Designing a minibinder against a Bacillota transcriptional repressor

An arginine on a loop is the most distinctive residue of this site, offering a binder a positive charge, hydrogen bond donors and a long aliphatic stem. The target, a transcriptional repressor from Bacillota, surrounds it with more basic residues, a small hydrophobic patch on a helix and an acidic loop.

Target sequence: MRKIKRKAAEILQKANLKRTAGRIALLTLLLETKAPLSGPEIAEKLSDIDFNQASIYRSLASFQEAGIVHKIESGDRASRFALCACDTKGHCHPHFICNRCGRTECLGNMSMPEINSKKLANYRIEEKEFYLRGLCDRCLAKK

Starting binder sequence: SFLGELDEDELEDLIDEAFNEVLEEMLERYADILSDSEFFRLVQRAQKEVREEYRERYREARAA

Predicted structure:
Amino acid sequence: MRKIKRKAAEILQKANLKRTAGRIALLTLLLETKAPLSGPEIAEKLSDIDFNQASIYRSLASFQEAGIVHKIESGDRASRFALCACDTKGHCHPHFICNRCGRTECLGNMSMPEINSKKLANYRIEEKEFYLRGLCDRCLAKK
Amino acid sequence: SFLGELDEDELEDLIDEAFNEVLEEMLERYADILSDSEFFRLVQRAQKEVREEYRERYREARAA
């Protein structure tokens, strides 16, 4: 619908990123899907426009730097990307990854672990990532 | 400003600004009428057309 496309354009404007057809389409897809997507999945879903994988990954990198998306590492699979709920690099909340099917879920209702350690006093932490790995509900149901 | 006097970076900024105005119009007119695929194909075409128009006018202005 029009509101999602307008929201995608506004996200780019607020981040001072150029509004291009490809970038708006990518953000619209992420807003509609509400789940992490890999570069190949994004490329497949956007195959109707002239927006190749190299351009997709360059846009995702720009979005990550701007705090628009965050990267979710799957181990032995392509990385997945999801919209940030906040304006910070890295994870605002834990992510779950299913070891059997690869299903990836943003656990937006959970807080990141708090780290209170004097051992970090001489460090600048620029991003935090937190993963939970196991079996998803669908894989558990398949006994 | 006179188009031929711009450097390449200034021209690109002008093109981006022109496209932003077109994009706002297309969001208002077409976003609720077209499918996502049709909408983004049209936006992509409009972006290319704006760019080509300004690039052609720029080349003509510098040749004069």
């Amino acid at each position: 619908m029009r509101k999602i496309k307008r929201k995608a354009a506004e996200i780019l404007q607020k981040a001072n990123l150029k509004r291009t057809a490809g970038r708006i389409a990518l953000l619209t897809l992420l807003l509609e899907t509400k789940a992490p997507l890999s570069g190949p999945e994004i490329a497949e879903k956007l195959s109707d426009i002239d927006f190749n994988q190299a351009s997709i990954y360059r846009s995702l990198a720009s979005f990550q730097e701007a705090g628009i998306v965050h990267k979710i590492e799957s181990g032995d699979r392509a990385s997945r990307f999801a919209l940030c709920a906040c304006d910070t690099k890295g994870h605002c909340h834990p992510h779950f990854i299913c070891n059997r099917c690869g299903r990836t879920e943003c656990l937006g209702n959970m807080s990141m672990p708090e780290i209170n350690s004097k051992k970090l006093a001489n460090y600048r932490i620029e991003e935090k990532e937190f993963y939970l790995r196991g079996l998803c509900d669908r894989c558990l149901a398949k006994k | 400003s006179f188009l031929g006097e711009l450097d390449e970076d200034e021209l690109e900024d002008l093109i981006d600004e022109a496209f932003n105005e077109v994009l706002e119009e297309m969001l208002e007119r077409y976003a609720d009428i077209l499918s996502d695929s049709e909408f983004f194909r049209l936006v992509q075409r409009a972006q290319k057309e704006v760019r080509e128009e300004y690039r052609e006018r720029y080349r003509e202005a510098r040749a004069a």

The binder has 64 residues and meets the target with two helices. All structures and binding outcomes described here come from computation, not measurement. Each variant is made from the best design so far and compared with it.

1. Glu28Tyr replaces a glutamate on the binder's first helix that only grazes target Arg6. The variant is predicted to bind worse and is dropped. The tyrosine merely brushes target Arg2 and Arg6, so it probably gives up a favorable charge near two arginines for very little packing.

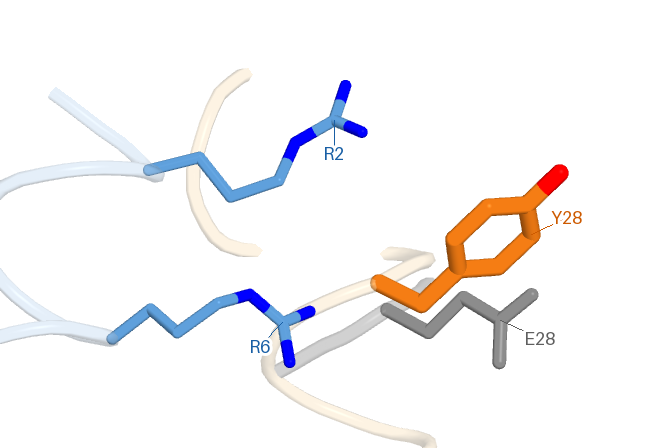
Glu28Tyr beside target Arg2 and Arg6, with the old side chain in gray, the new one in orange and target residues in blue. These views use one predicted model apiece and draw its polar contacts as dashes; the discussion ignores those that don't recur across predictions.

2. Glu28Asp shortens the same glutamate, at the edge of target Arg6, by one carbon. Predicted binding is about the same, and the starting design stays. The aspartate forms a salt bridge with that arginine, to no evident benefit. Here charge may matter more than length.

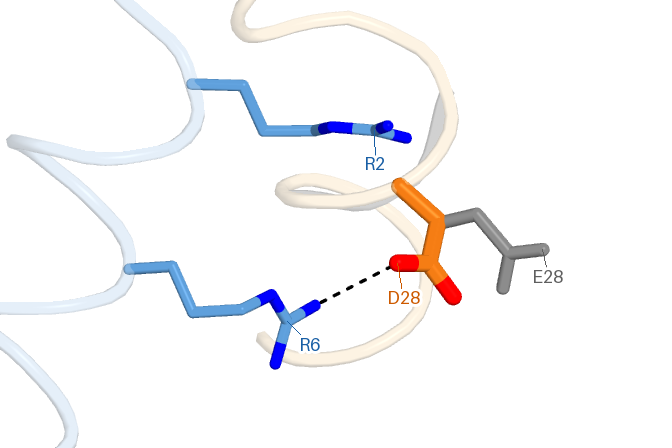
Glu28Asp with target Arg2 and Arg6.

3. Phe39Met exchanges a ring on the second helix, resting against target Lys5, for a flexible chain. This is expected to reduce affinity greatly and is not kept. The binder can no longer be placed reliably on the target. A flat, rigid ring may support the lysine's stem in a way methionine cannot.

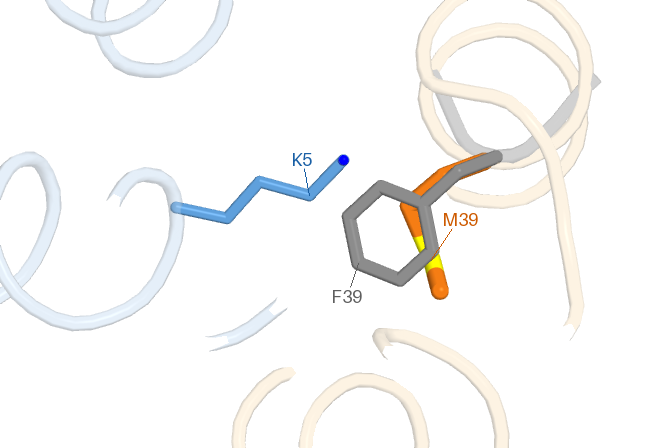
Phe39Met, overlaid on the earlier design's pose, near target Lys5.

4. Asp16Ser and Leu23Arg alter the first helix, where Asp16 lies against target Lys18 in a salt bridge and Leu23 contacts target Arg19 and Ile24. Predicted binding is much weaker, and both are discarded. No dependable bound arrangement emerges. Losing an acid beside a basic loop and putting a positive charge into a hydrophobic contact could each be responsible.

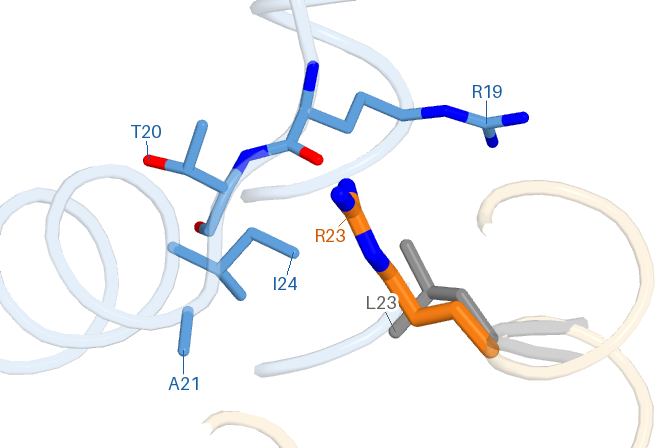
Leu23Arg, overlaid on the earlier design's pose, with target Arg19, Thr20, Ala21 and Ile24.

5. Ala31Gly removes a methyl group that touches target Arg2, while Phe40Tyr adds a hydroxyl to a ring seated among target Lys5, Ile24, Ala25 and Thr28. The pair is predicted to bind much worse and is set aside. The complex is too uncertain to read contacts from. Glycine may loosen the helix, or the hydroxyl may be buried without a partner.

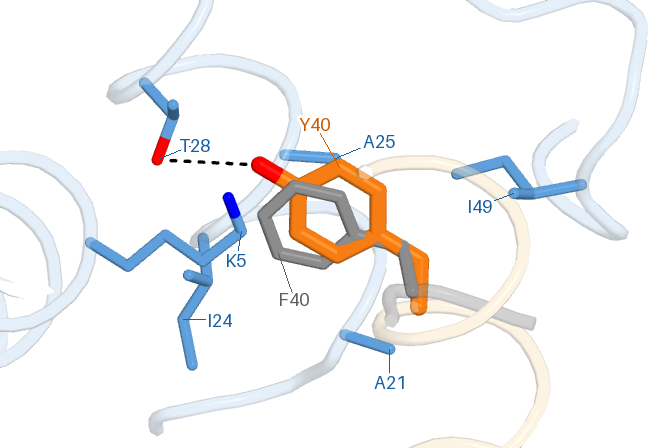
Phe40Tyr among target Lys5, Ile24, Ala25 and Thr28.

6. Ala31Phe puts a large ring in place of the alanine next to target Arg2. A large loss of affinity is expected, so alanine remains. With no trustworthy placement of the binder, one can only infer that the position lacks room for a ring.

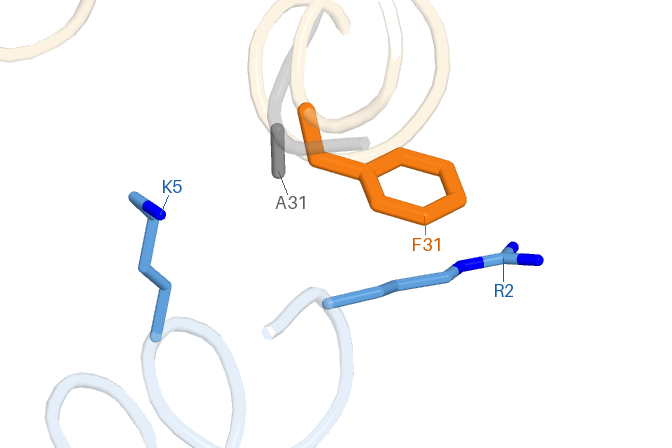
Ala31Phe near target Arg2 and Lys5.

7. Glu24Gln neutralizes an acid that pairs with target Arg6 and Arg19, and Phe40Leu replaces the ring on the target's hydrophobic patch. Predicted binding is far weaker, and neither is retained. How this variant would sit on the target is unresolved. Lost charge pairing, poorer filling of the patch or both may be the cause.

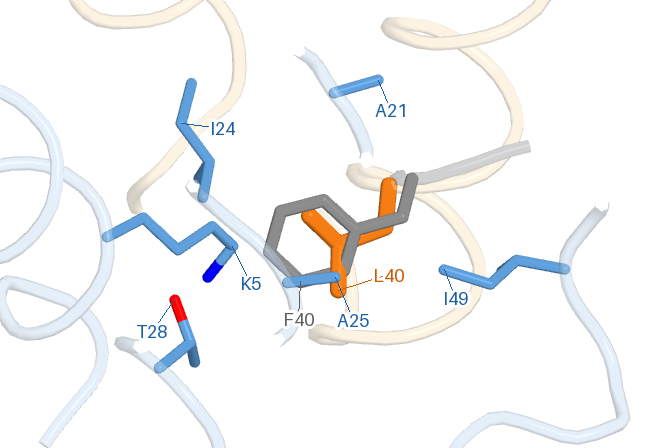
Phe40Leu with target Lys5, Ile24, Ala25 and Thr28.

8. Phe19Tyr adds a hydroxyl to a first-helix ring in light contact with target Arg19 and Thr20. Predicted affinity is essentially unchanged, and phenylalanine stays. The tyrosine hydrogen bonds to the backbone of target Arg19, and binder Phe40 reaches target Ala21. Some contacts with target Lys18 and Arg2 disappear, however, which may cancel the gains.

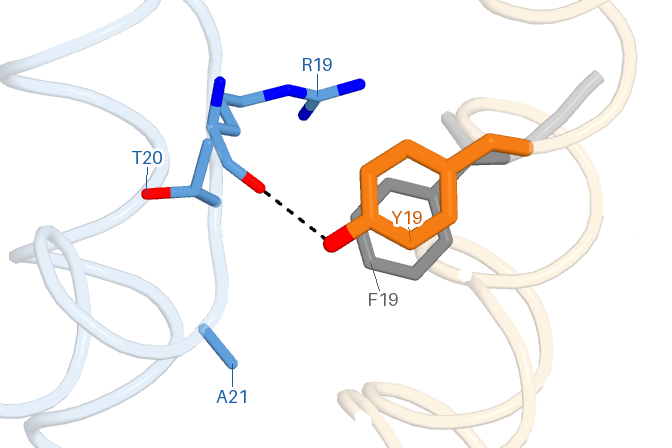
Phe19Tyr beside target Arg19, Thr20 and Ala21.

9. Phe19His and Phe40Ile replace two rings, the first skimming target Arg19 and Thr20 and the second covering the hydrophobic patch. The variant is predicted to bind worse and is not adopted. His19 makes no lasting contact. Ile40 keeps target Ile24 and Ala25 and adds Ile49, but misses Lys5 and Thr28. The branched chain seems unable to span the same surface, although the histidine may share the blame.

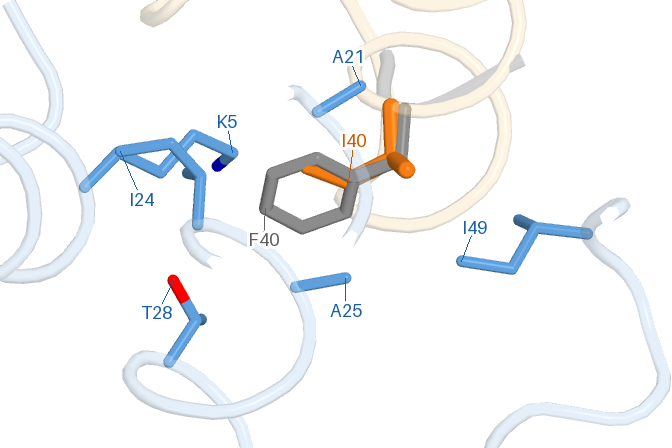
Phe40Ile among target Lys5, Ile24, Ala25, Thr28 and Ile49.

10. Glu28Phe replaces the acid on the fringe of target Arg6, and Phe39Trp enlarges the ring against target Lys5. Together they are expected to reduce affinity, and the starting design stands. Phe28 hardly reaches the arginine, and Trp39 touches only the same lysine. The extra bulk finds no new partners, and the lost charge is a plausible cost, as in variant 1.

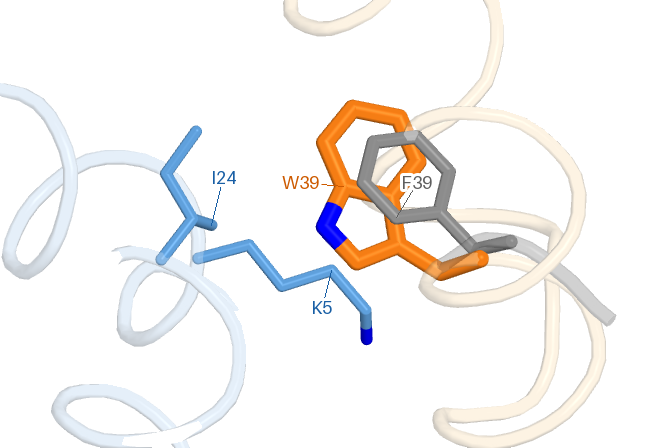
Phe39Trp with target Lys5 and Ile24.

11. Gln47Glu gives a charge to a second-helix residue that rests on target Thr20 and hydrogen bonds to the backbone of target Ala21. The variant is predicted to bind better and becomes the best design so far. Glutamate keeps both contacts. Elsewhere, binder Asp16 trades its salt bridge with target Lys18 for one with Arg19 and also bonds to that arginine's backbone, while binder Glu17 pairs with the same arginine. Target Ala21 lies at the start of a helix, where free backbone NH groups favor a negative charge, which may explain the gain.

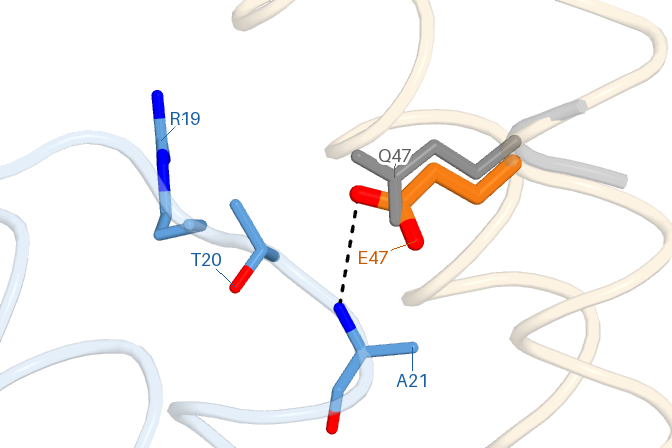
Gln47Glu beside target Arg19, Thr20 and Ala21.

12. Glu28Asp shortens an acid that now forms a salt bridge with target Arg6, and Val43Leu enlarges a second-helix residue touching target Ala21. The pair is expected to enhance affinity, and both are carried forward with Glu47. Each keeps its partner, while binder Asp16 returns to target Lys18 and binder Leu23 settles against target Arg19, which loses its bonds to binder Asp16 and Glu17. Leucine may fill the space better and favors a helix more than valine does. Variant 2 hints that the aspartate adds little, but leucine is not tested alone.

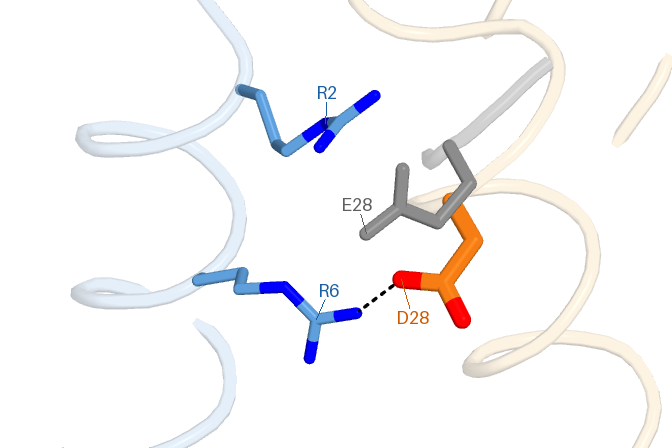
Glu28Asp near target Arg2 and Arg6.

13. Phe19Tyr is tried in the new background, where the ring lies against target Arg19 and Thr20. Predicted binding is comparable, so the replacement is left out. Tyrosine hydrogen bonds to the backbone of target Arg19 and Ala21. These bonds may only repay the cost of taking the hydroxyl out of water.

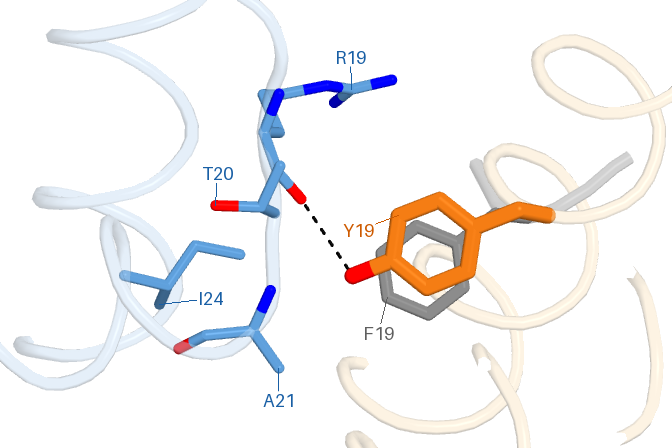
Phe19Tyr with target Arg19, Thr20, Ala21 and Ile24.

14. Phe2Tyr changes a binder loop residue that has no persistent contact with the target. No appreciable change in affinity is expected, and Phe2 remains. Tyrosine also stays clear of the target, which is the likely reason.

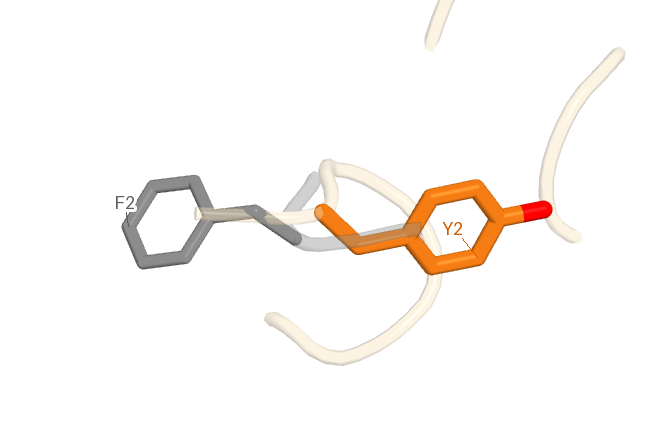
Phe2Tyr, with no target residue near enough to be drawn.

15. Ser37Gly and Gln44Phe face the target's acidic loop. Ser37 hydrogen bonds to target Asp48, while Gln44 touches target Ala21 and Asp50 and bonds to the latter's backbone. The variant is predicted to bind about as well and is not taken up. Gly37 loses contact, but Phe44 spreads over target Ala21, Gly22, Ile49, Asp50 and Phe51. Broader packing may offset the lost hydrogen bonds, which include one from binder Asn20 to target Arg19.

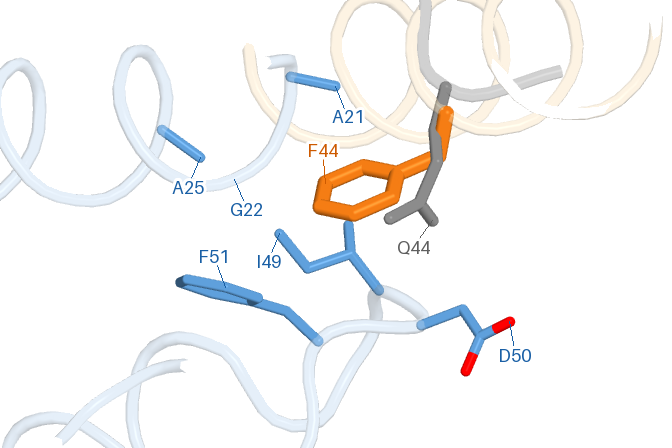
Gln44Phe among target Ala21, Gly22, Ile49, Asp50 and Phe51.

16. Asn20Asp changes an amide that leans on and hydrogen bonds to target Arg19, and Gln44Phe again replaces the glutamine by target Ala21 and Asp50. Predicted binding holds level, and neither is kept. Asp20 makes a salt bridge with the arginine and Phe44 packs as before, but binder Lys48 loses its salt bridge with target Asp50. The ring appears to be accommodated, with no net advantage in either pairing.

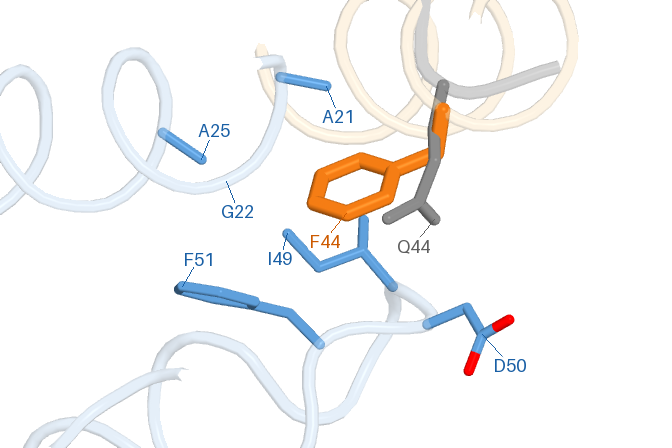
Gln44Phe with target Ala21, Gly22, Ala25, Ile49, Asp50 and Phe51.

17. Asp28Glu lengthens the acid paired with target Arg6, and Lys48Glu reverses the charge paired with target Asp50. Expected affinity is much the same, and the best design so far is unchanged. Glu28 makes a backbone hydrogen bond with target Arg2, while Glu48 sits close to the like-charged aspartate. That repulsion may be screened by water, or balanced as binder Asp16 shifts from target Lys18 to Arg19; the contacts do not settle it.

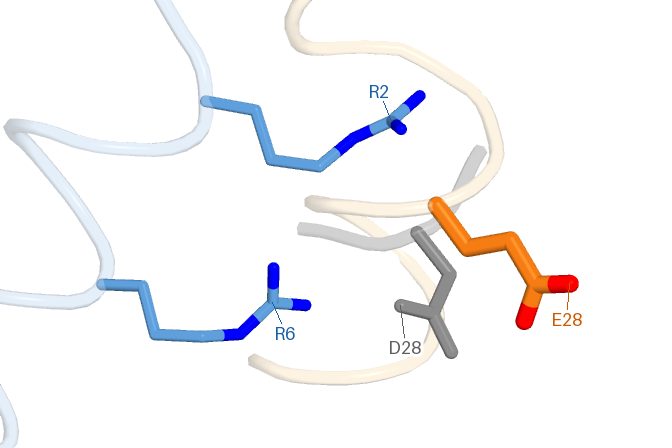
Asp28Glu beside target Arg2 and Arg6.

18. Asp32Gly removes an acid that holds target Arg2 by packing, a salt bridge and a bond to its backbone. Glu47Leu makes the residue at target Thr20 and Ala21 nonpolar. The variant is predicted to bind much worse and is rejected. It yields no reliable model of the complex. Both replacements remove groups that bond to the target's backbone, and either loss could be decisive.

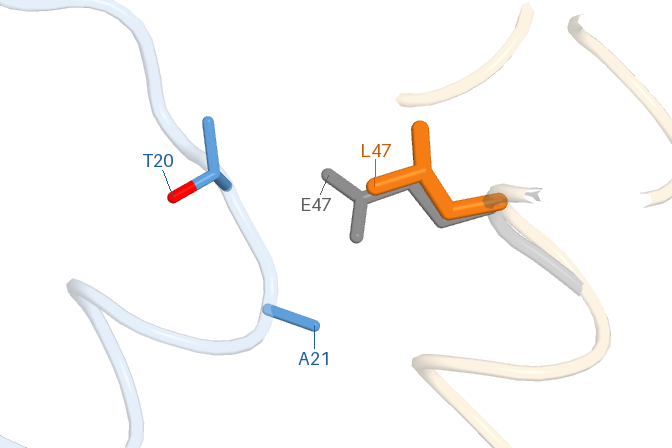
Glu47Leu, overlaid on the earlier design's pose, near target Thr20 and Ala21.

The best design overall is variant 12, which carries Glu28Asp, Val43Leu and Gln47Glu. It is predicted to bind far better than the start, and its interface is modelled with confidence.

Final binder sequence: SFLGELDEDELEDLIDEAFNEVLEEMLDRYADILSDSEFFRLLQRAEKEVREEYRERYREARAA

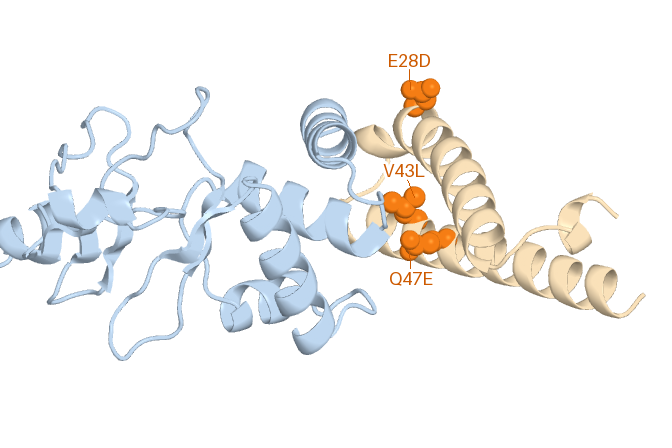
The final complex, with the target in pale blue, the binder in pale orange and the side chains that differ from the start as orange spheres.

Against this target, the predictions favor a hydrophobic center bordered by acids. In the center, binder Phe40 covers target Lys5, Ile24, Ala25 and Thr28, supported by binder Phe39, Leu23, Leu27 and Leu43. Every variant that replaces Phe39 or Phe40 has weaker predicted binding, although only Phe39 is changed alone.

At the border, the clearest preference is for glutamate at binder position 47, by the backbone of target Ala21. Binder Asp16 pairs with target Lys18, Glu24 and Asp28 with target Arg6, Asp32 with target Arg2, and Asp36 with target Lys5. Either acid serves at position 28. There also seems to be room for tyrosine at 19 and, in the combinations tried, for changes at 20, 37, 44 and 48.

The predictions argue against an aromatic ring at binder position 28 or 31 and against methionine at 39. Less directly, they disfavor a positive charge at 23, other side chains at 40, and removing the acids at 16, 24, 32 or 47. An extra hydrogen bond or a wider contact patch does not by itself bring stronger predicted binding.